Mutational analysis of a nanobody designed against a HypC-family chaperone

The nanobody covered a surface of strands and loops on a bacterial HypC/HybG/HupF family hydrogenase formation chaperone, including a glycine-rich turn, a lysine and several aliphatic side chains. All structures and effects on binding were computed, and none was tested experimentally.

Target sequence: MCLTIPKKVIEIRGGGIVVAEDIRGDRQEFKTIVQLEIGDYVATQQNMVIQKMEKEEAEEIFDMINSKGDF

Starting nanobody: QVQLVESGGGLVQAGGSLRLSCAASGFTVEDRSAGWYRQAPGKEREFVAAIDNDGGNTYYADSVKGRFTISRDNAKNTVYLQMNSLKPEDTAVYYCAVVDDDPDNREGVTPYWGQGTQVTVSS

Backbone model:
Amino acid sequence: MCLTIPKKVIEIRGGGIVVAEDIRGDRQEFKTIVQLEIGDYVATQQNMVIQKMEKEEAEEIFDMINSKGDF
Amino acid sequence: QVQLVESGGGLVQAGGSLRLSCAASGFTVEDRSAGWYRQAPGKEREFVAAIDNDGGNTYYADSVKGRFTISRDNAKNTVYLQMNSLKPEDTAVYYCAVVDDDPDNREGVTPYWGQGTQVTVSS
Repeated sequence: MCLTIPKKVIEIRGGGIVVAEDIRGDRQEFKTIVQLEIGDYVATQQNMVIQKMEKEEAEEIFDMINSKGDF
Repeated sequence: QVQLVESGGGLVQAGGSLRLSCAASGFTVEDRSAGWYRQAPGKEREFVAAIDNDGGNTYYADSVKGRFTISRDNAKNTVYLQMNSLKPEDTAVYYCAVVDDDPDNREGVTPYWGQGTQVTVSS
């Protein structure tokens, strides 16, 4: 079982392009063929979203990091 | 009217090969990202392969790398998955997906999906 750090979709640009933000707040464009909405969490390879992550698990990871005060 | 029609599945012995096709109608696959996912009974749908919209960059799950090849034939408006050296663990329903290239859809991304084609690899 691999530890996957989620990225959060913050913008839908159309044309199969989204912007996602990693836990450090860095933003990147990704191409996707996966069904996505703003607020979804994703796993990526390079510039492609390959899979949606389960929201509850991804939010627990983000909350755990935020509770450490690493804003 | 948009359709994706998968074909090429079937029963094959381990070590064999199959070529899956995903023929599109109502839109072009050129300049669109496309991919293959699979789902075995009792498992979640998993990523197999993708080809991006602008250079033919390809992406593969580690479990299929070196055995499967995704490609696109724009003249036939078709995405392919060449599957070589098949193993029993490759048994699944294989689904083709192509991105909906609607520039006005700012609420979400929804791909077009085929209905799937069964691949069964016997030992």

Residues were numbered sequentially along each chain, without an antibody numbering scheme, and all mutations were in the binder. Initially, its CDR2 loop met target Lys31, Gln45 and Met48, while framework Tyr37 and Phe47 lay against target Ile33, Val34 and Ile50. CDR3 reached the glycine-rich turn and the target loop from Thr32 to Leu36. Each round was compared with the reference, the best design up to that point.

1. Ala34Leu + Asn53Phe + Pro103Trp gave a far poorer predicted binder. Asn53 had hydrogen-bonded to target Lys31, which a phenylalanine side chain cannot do, while Ala34 and Pro103 had only grazed the target. The variant could not be placed reliably, so lost bonding and added bulk both remained possible causes.

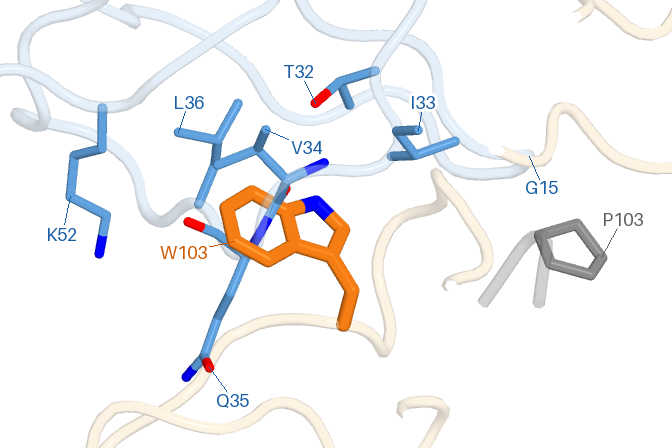
Pro103Trp is overlaid on the earlier pose near target Gly15 and Thr32 to Leu36, with the old side chain gray, the new one orange and target residues blue. The close-ups each come from a single predicted structure, whose polar contacts are dashed; the text goes by what most predictions agree on, which may be fewer bonds.

2. Asp52Tyr + Asp102Ser was disfavored by the calculation. Asp52 had formed a salt bridge with target Lys31, and Asp102 had lightly touched target Gly14 and Gly15. Removing a charge beside the lysine was a plausible cost, although no dependable pose emerged to support this.

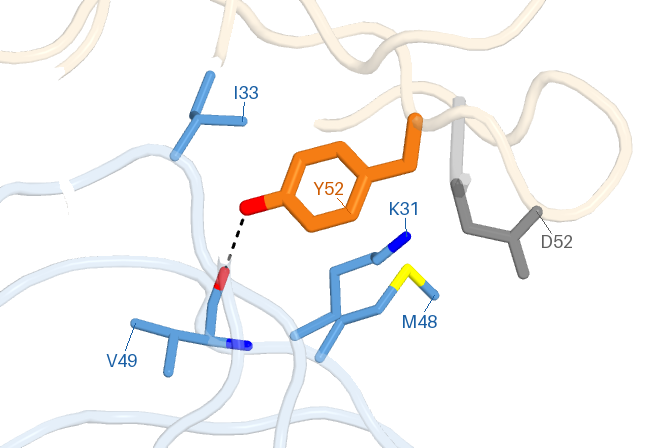
Asp52Tyr is shown with target Lys31, Ile33, Met48 and Val49.

3. Asp101Ala + Thr110Tyr improved predicted binding and became the reference. In CDR3, Ala101 kept the contact with target Gly15, and Tyr110 rested against target Gln35, where threonine had made no stable contact. Binder Asp102 also gained a backbone hydrogen bond with target Gly15, and Val109 packed against target Leu36. The broad aromatic ring may have helped seat the loop, but neither mutation was tried alone.

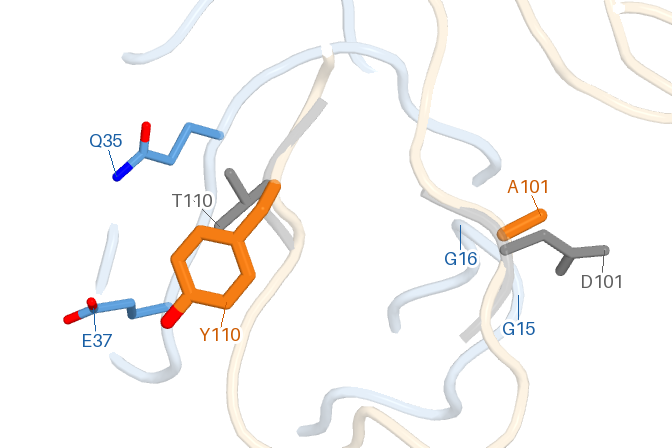
Asp101Ala + Thr110Tyr is shown with target Gly15, Gly16, Gln35 and Glu37.

4. Asp54Gly + Gly108Leu reduced predicted binding. Glycine removed the salt bridge from Asp54 to target Lys31, and Leu108 found no consistent partner where Gly108 had brushed target Ile12 and Leu36. An ionic contact thus appeared to have been surrendered for little return.

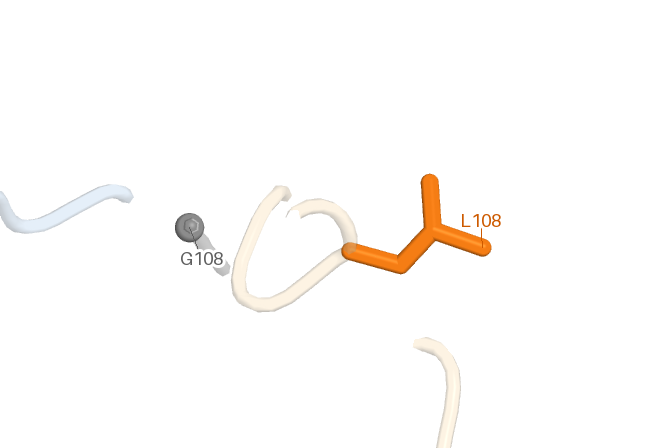
Gly108Leu is shown with the earlier binder overlaid on the new pose and no target residue near enough to draw.

5. Ala50Leu + Pro103Asp was computed to be unfavorable. Leu50 packed against target Ile33 and Met48, which alanine had scarcely reached, while position 103 stayed peripheral. However, binder Tyr59 and Tyr60 lost their contacts with target Gln45, and Asn53 its packing on target Lys31. The larger side chain may have displaced its neighbors.

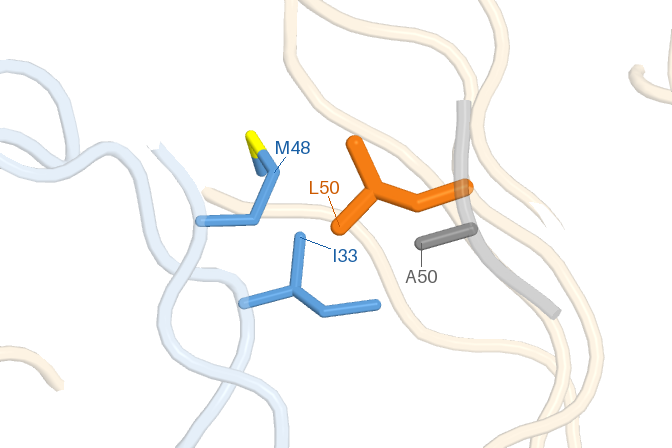
Ala50Leu is shown beside target Ile33 and Met48.

6. Val99Pro + Pro111Thr produced a better predicted binder and was carried forward. Packing at position 99 moved from target Gly16 and Ile33 to Thr32 and Ile33. Pro111 had lain against target Val34 and Gln35, whereas Thr111 packed on target Ile33 and Gln35 and hydrogen-bonded to their backbone. Threonine, unlike proline, can donate hydrogen bonds and plausibly suited this accessible main chain, though its contribution was not isolated.

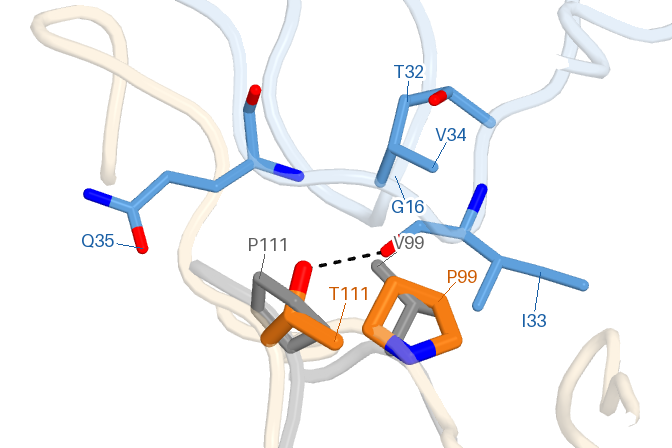
Val99Pro + Pro111Thr is shown with target Gly16 and Thr32 to Gln35.

7. Asn53Asp + Thr111Leu was strongly disfavored by the calculation. Asp53 replaced the hydrogen bond to target Lys31 with a salt bridge. Leu111 covered target Ile33, Val34 and Gln35 but lacked threonine's hydrogen bonds to the backbone, and binder Ser33 and Pro99 lost their packing on target Ile33. These losses, or crowding of negative charge between binder Asp52 and Asp54, could have outweighed the new contacts.

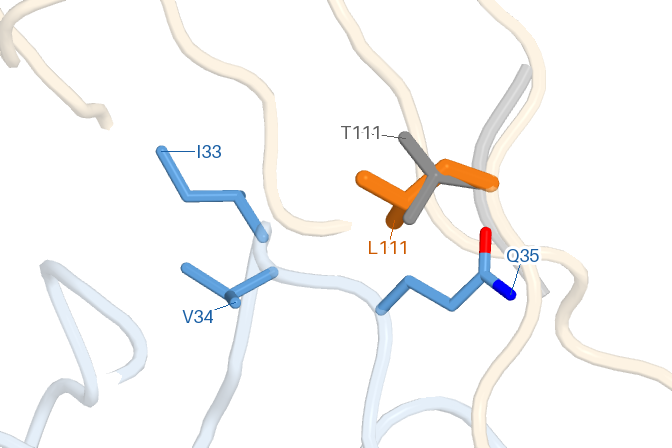
Thr111Leu is shown against target Ile33, Val34 and Gln35.

8. Asp54Gln + Asp102Thr + Val109Leu left the nanobody less likely to bind, by the model. Position 54 lost its salt bridge with target Lys31, and position 102 its backbone hydrogen bond with target Gly15. Leu109 extended its packing to target Ile12 and Gly16 but lost the backbone bond with target Leu36. Extra nonpolar contact apparently did not compensate for the polar losses.

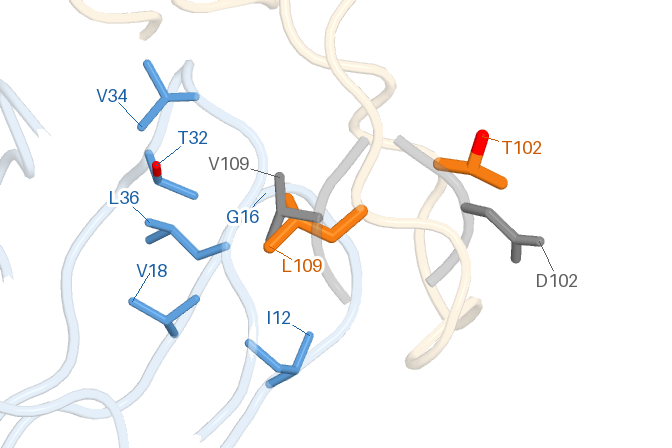
Asp102Thr + Val109Leu is shown with target Ile12, Gly16, Thr32 and Leu36.

9. Asp52Ile + Asn53Val + Asp54Asn sharply reduced predicted binding. In the reference, target Lys31 had hydrogen-bonded to Asn53 and formed a salt bridge with Asp54, while Asp52 made only marginal contact. The model found no trustworthy pose, but a neutral, more hydrophobic CDR2 segment would be expected to complement the lysine poorly.

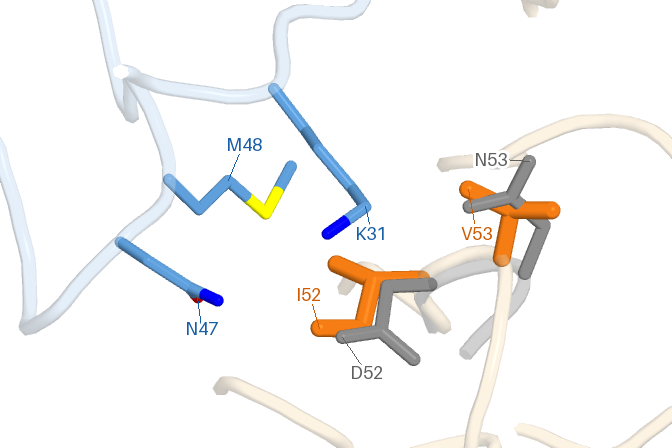
Asp52Ile + Asn53Val is shown with target Lys31, Asn47 and Met48.

10. Asp100Ser + Glu107Asp left predicted binding essentially unchanged and was not retained. Before and after, position 100 only skimmed target Gly15 and Gly16, and position 107 target Ile12 and Glu37. The salt bridge from binder Asp54 to target Lys31 also disappeared, suggesting that this contact alone was not decisive.

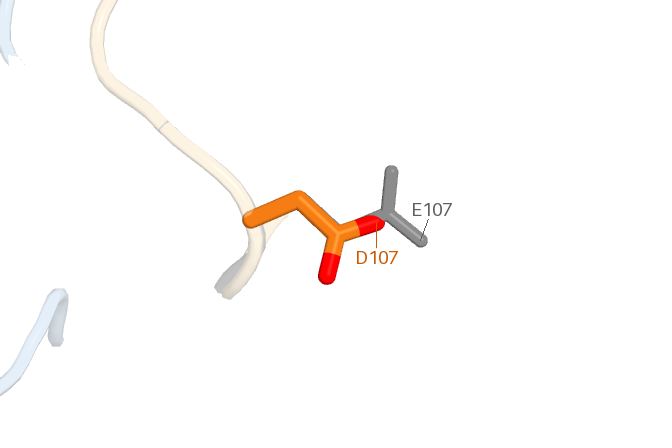
Glu107Asp is shown with no target residue close enough to draw.

11. Ala34Met + Asn105Ala + Gly108Val was favored by the calculation and became the reference. All three positions had been at the fringe of the interface, and Met34 remained so. Ala105 now formed a backbone hydrogen bond with target Gly14, and Val108 packed against target Gln35 and Glu37. A closer CDR3 fit was a likely explanation, though hydrophobicity alone seemed insufficient, since Leu108 had found no partner in round 4.

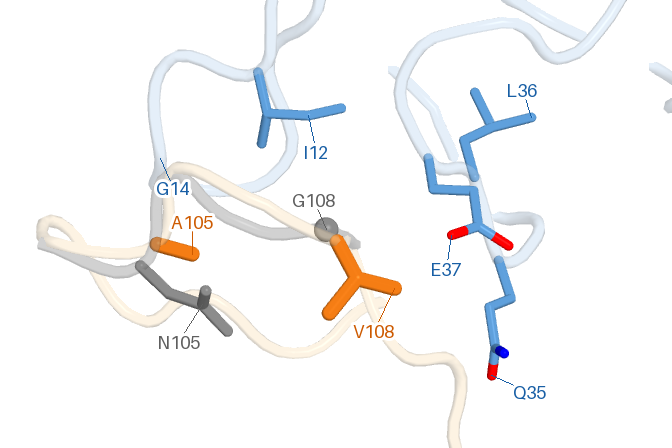
Asn105Ala + Gly108Val is shown with target Ile12, Gly14 and Gln35 to Glu37.

12. With Ser33Arg + Asn53Leu, the nanobody was much less likely to bind, by the model. Ser33 in CDR1 had rested on target Ile33, and Asn53 had hydrogen-bonded to target Lys31. Leucine could not supply that bond, and arginine may have brought bulk and positive charge too near the lysine. The pose was too uncertain to distinguish these effects.

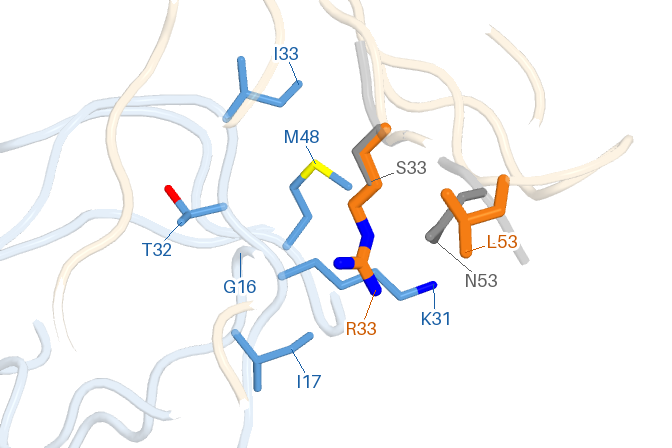
Ser33Arg + Asn53Leu is overlaid on the earlier pose near target Lys31, Thr32, Ile33 and Met48.

13. Tyr59Phe + Ala105Gly yielded a poorer predicted binder. Phe59 preserved the packing on target Gln45, Gln46 and Met48 but, lacking the hydroxyl, lost the hydrogen bond to target Asn47. Gly105 no longer bonded to target Gly14, and binder Asp102 and Arg106 lost their bonds to the backbone of target Gly15 and Arg13, respectively. Glycine's flexibility may have loosened this part of CDR3.

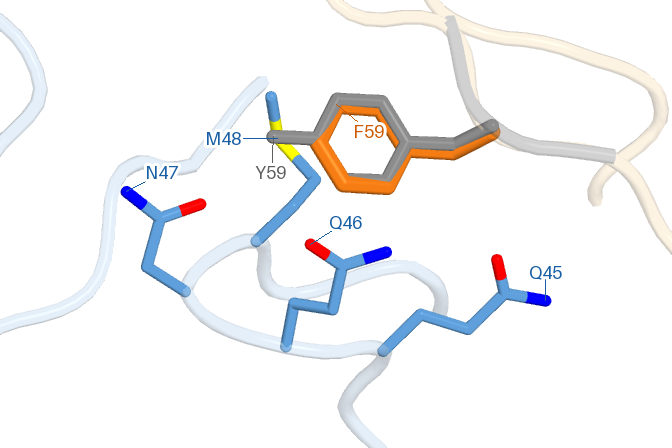
Tyr59Phe is shown with target Gln45, Gln46, Asn47 and Met48.

14. Val98Leu + Val109Ile was computed to be unfavorable. Position 98 stayed in faint contact with target Ile33. Ile109 kept valine's interactions, including the backbone bond with target Leu36, and added packing on target Gly16 and Ile17, while binder Ser33 lost its packing on target Ile33. The contacts did not clearly explain the result.

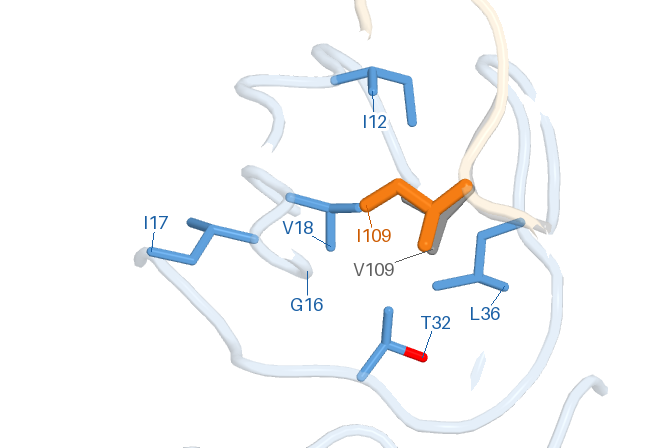
Val109Ile is shown with target Ile12, Gly16, Ile17, Thr32 and Leu36.

15. After Asn53Leu + Asp54Tyr + Tyr59Ile, predicted binding was greatly reduced. Positions 53 and 54 disengaged from target Lys31, and the pose shifted, taking position 59 from the target's Gln45 to Met48 segment over to Thr32. Binder Tyr60 also lost its backbone bond to target Gln45. Together, the original CDR2 residues probably helped orient the nanobody.

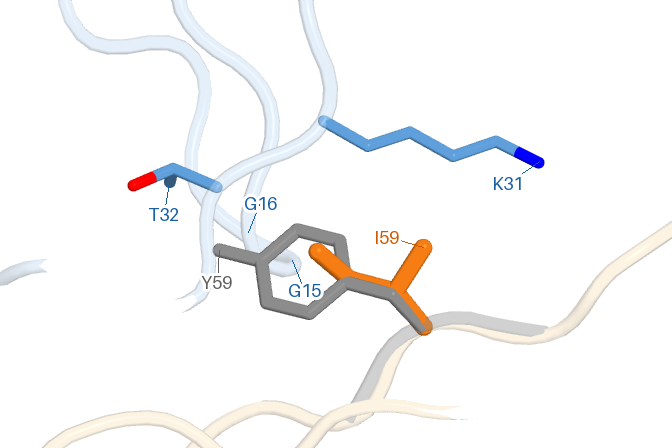
Tyr59Ile is shown near target Gly15, Gly16, Lys31 and Thr32, with the earlier binder overlaid on the new pose.

16. Ser33Val + Tyr110Asn was disfavored by the calculation. Val33 kept serine's contact with target Ile33 and also reached target Lys31 and Met48, but Asn110 hardly touched target Gln35, where tyrosine had packed. A cost from losing the ring would agree with round 3, although valine may also have contributed.

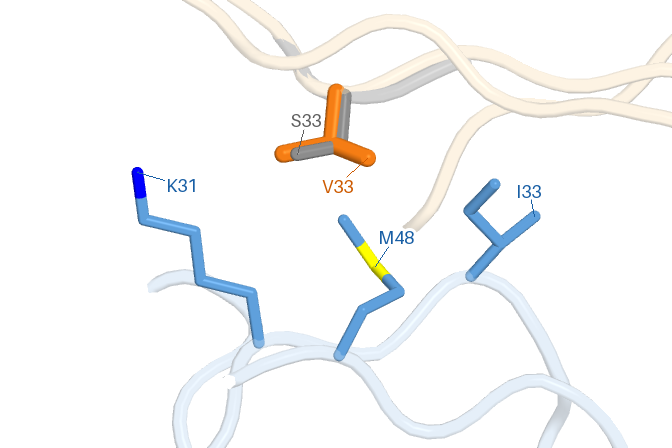
Ser33Val is shown beside target Lys31, Ile33 and Met48.

The best design came from round 11 and carried Ala34Met + Val99Pro + Asp101Ala + Asn105Ala + Gly108Val + Thr110Tyr + Pro111Thr. It was a far better predicted binder than the starting nanobody, and its interface was modeled with moderate confidence.

Final nanobody: QVQLVESGGGLVQAGGSLRLSCAASGFTVEDRSMGWYRQAPGKEREFVAAIDNDGGNTYYADSVKGRFTISRDNAKNTVYLQMNSLKPEDTAVYYCAVPDADPDAREVVYTYWGQGTQVTVSS

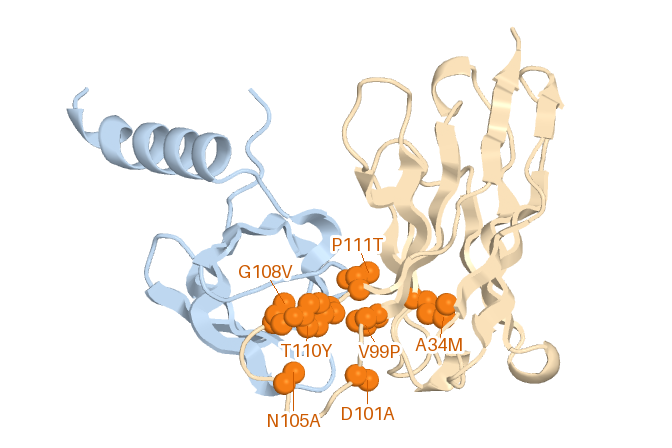
The final complex is shown with the target pale blue, the binder pale orange and side chains that differ from the start as orange spheres.

Because mutations always came in groups, preferences at single positions remained inferences. The predictions favored a CDR3 that followed the target backbone, with Asp102, Ala105 and Arg106 bonding to target Arg13 through Gly15. Along target Thr32 to Glu37, they favored compact Pro99, Val108 and Val109, aromatic Tyr110 and hydrogen-bonding Thr111. In CDR2, they favored acidic Asp52 and Asp54 flanking neutral, polar Asn53 at target Lys31, and Tyr59 with its hydroxyl at target Asn47. Framework Tyr37 and Phe47 supplied aromatic packing on target Val34 and Ile50 but were never varied.

The predictions argued most strongly against replacing Asn53, since every variant that did so fared far worse. They also argued against glycine at binder position 105, larger side chains at 33, 50 and 109, and trading hydrogen bonds to the target backbone for more nonpolar packing.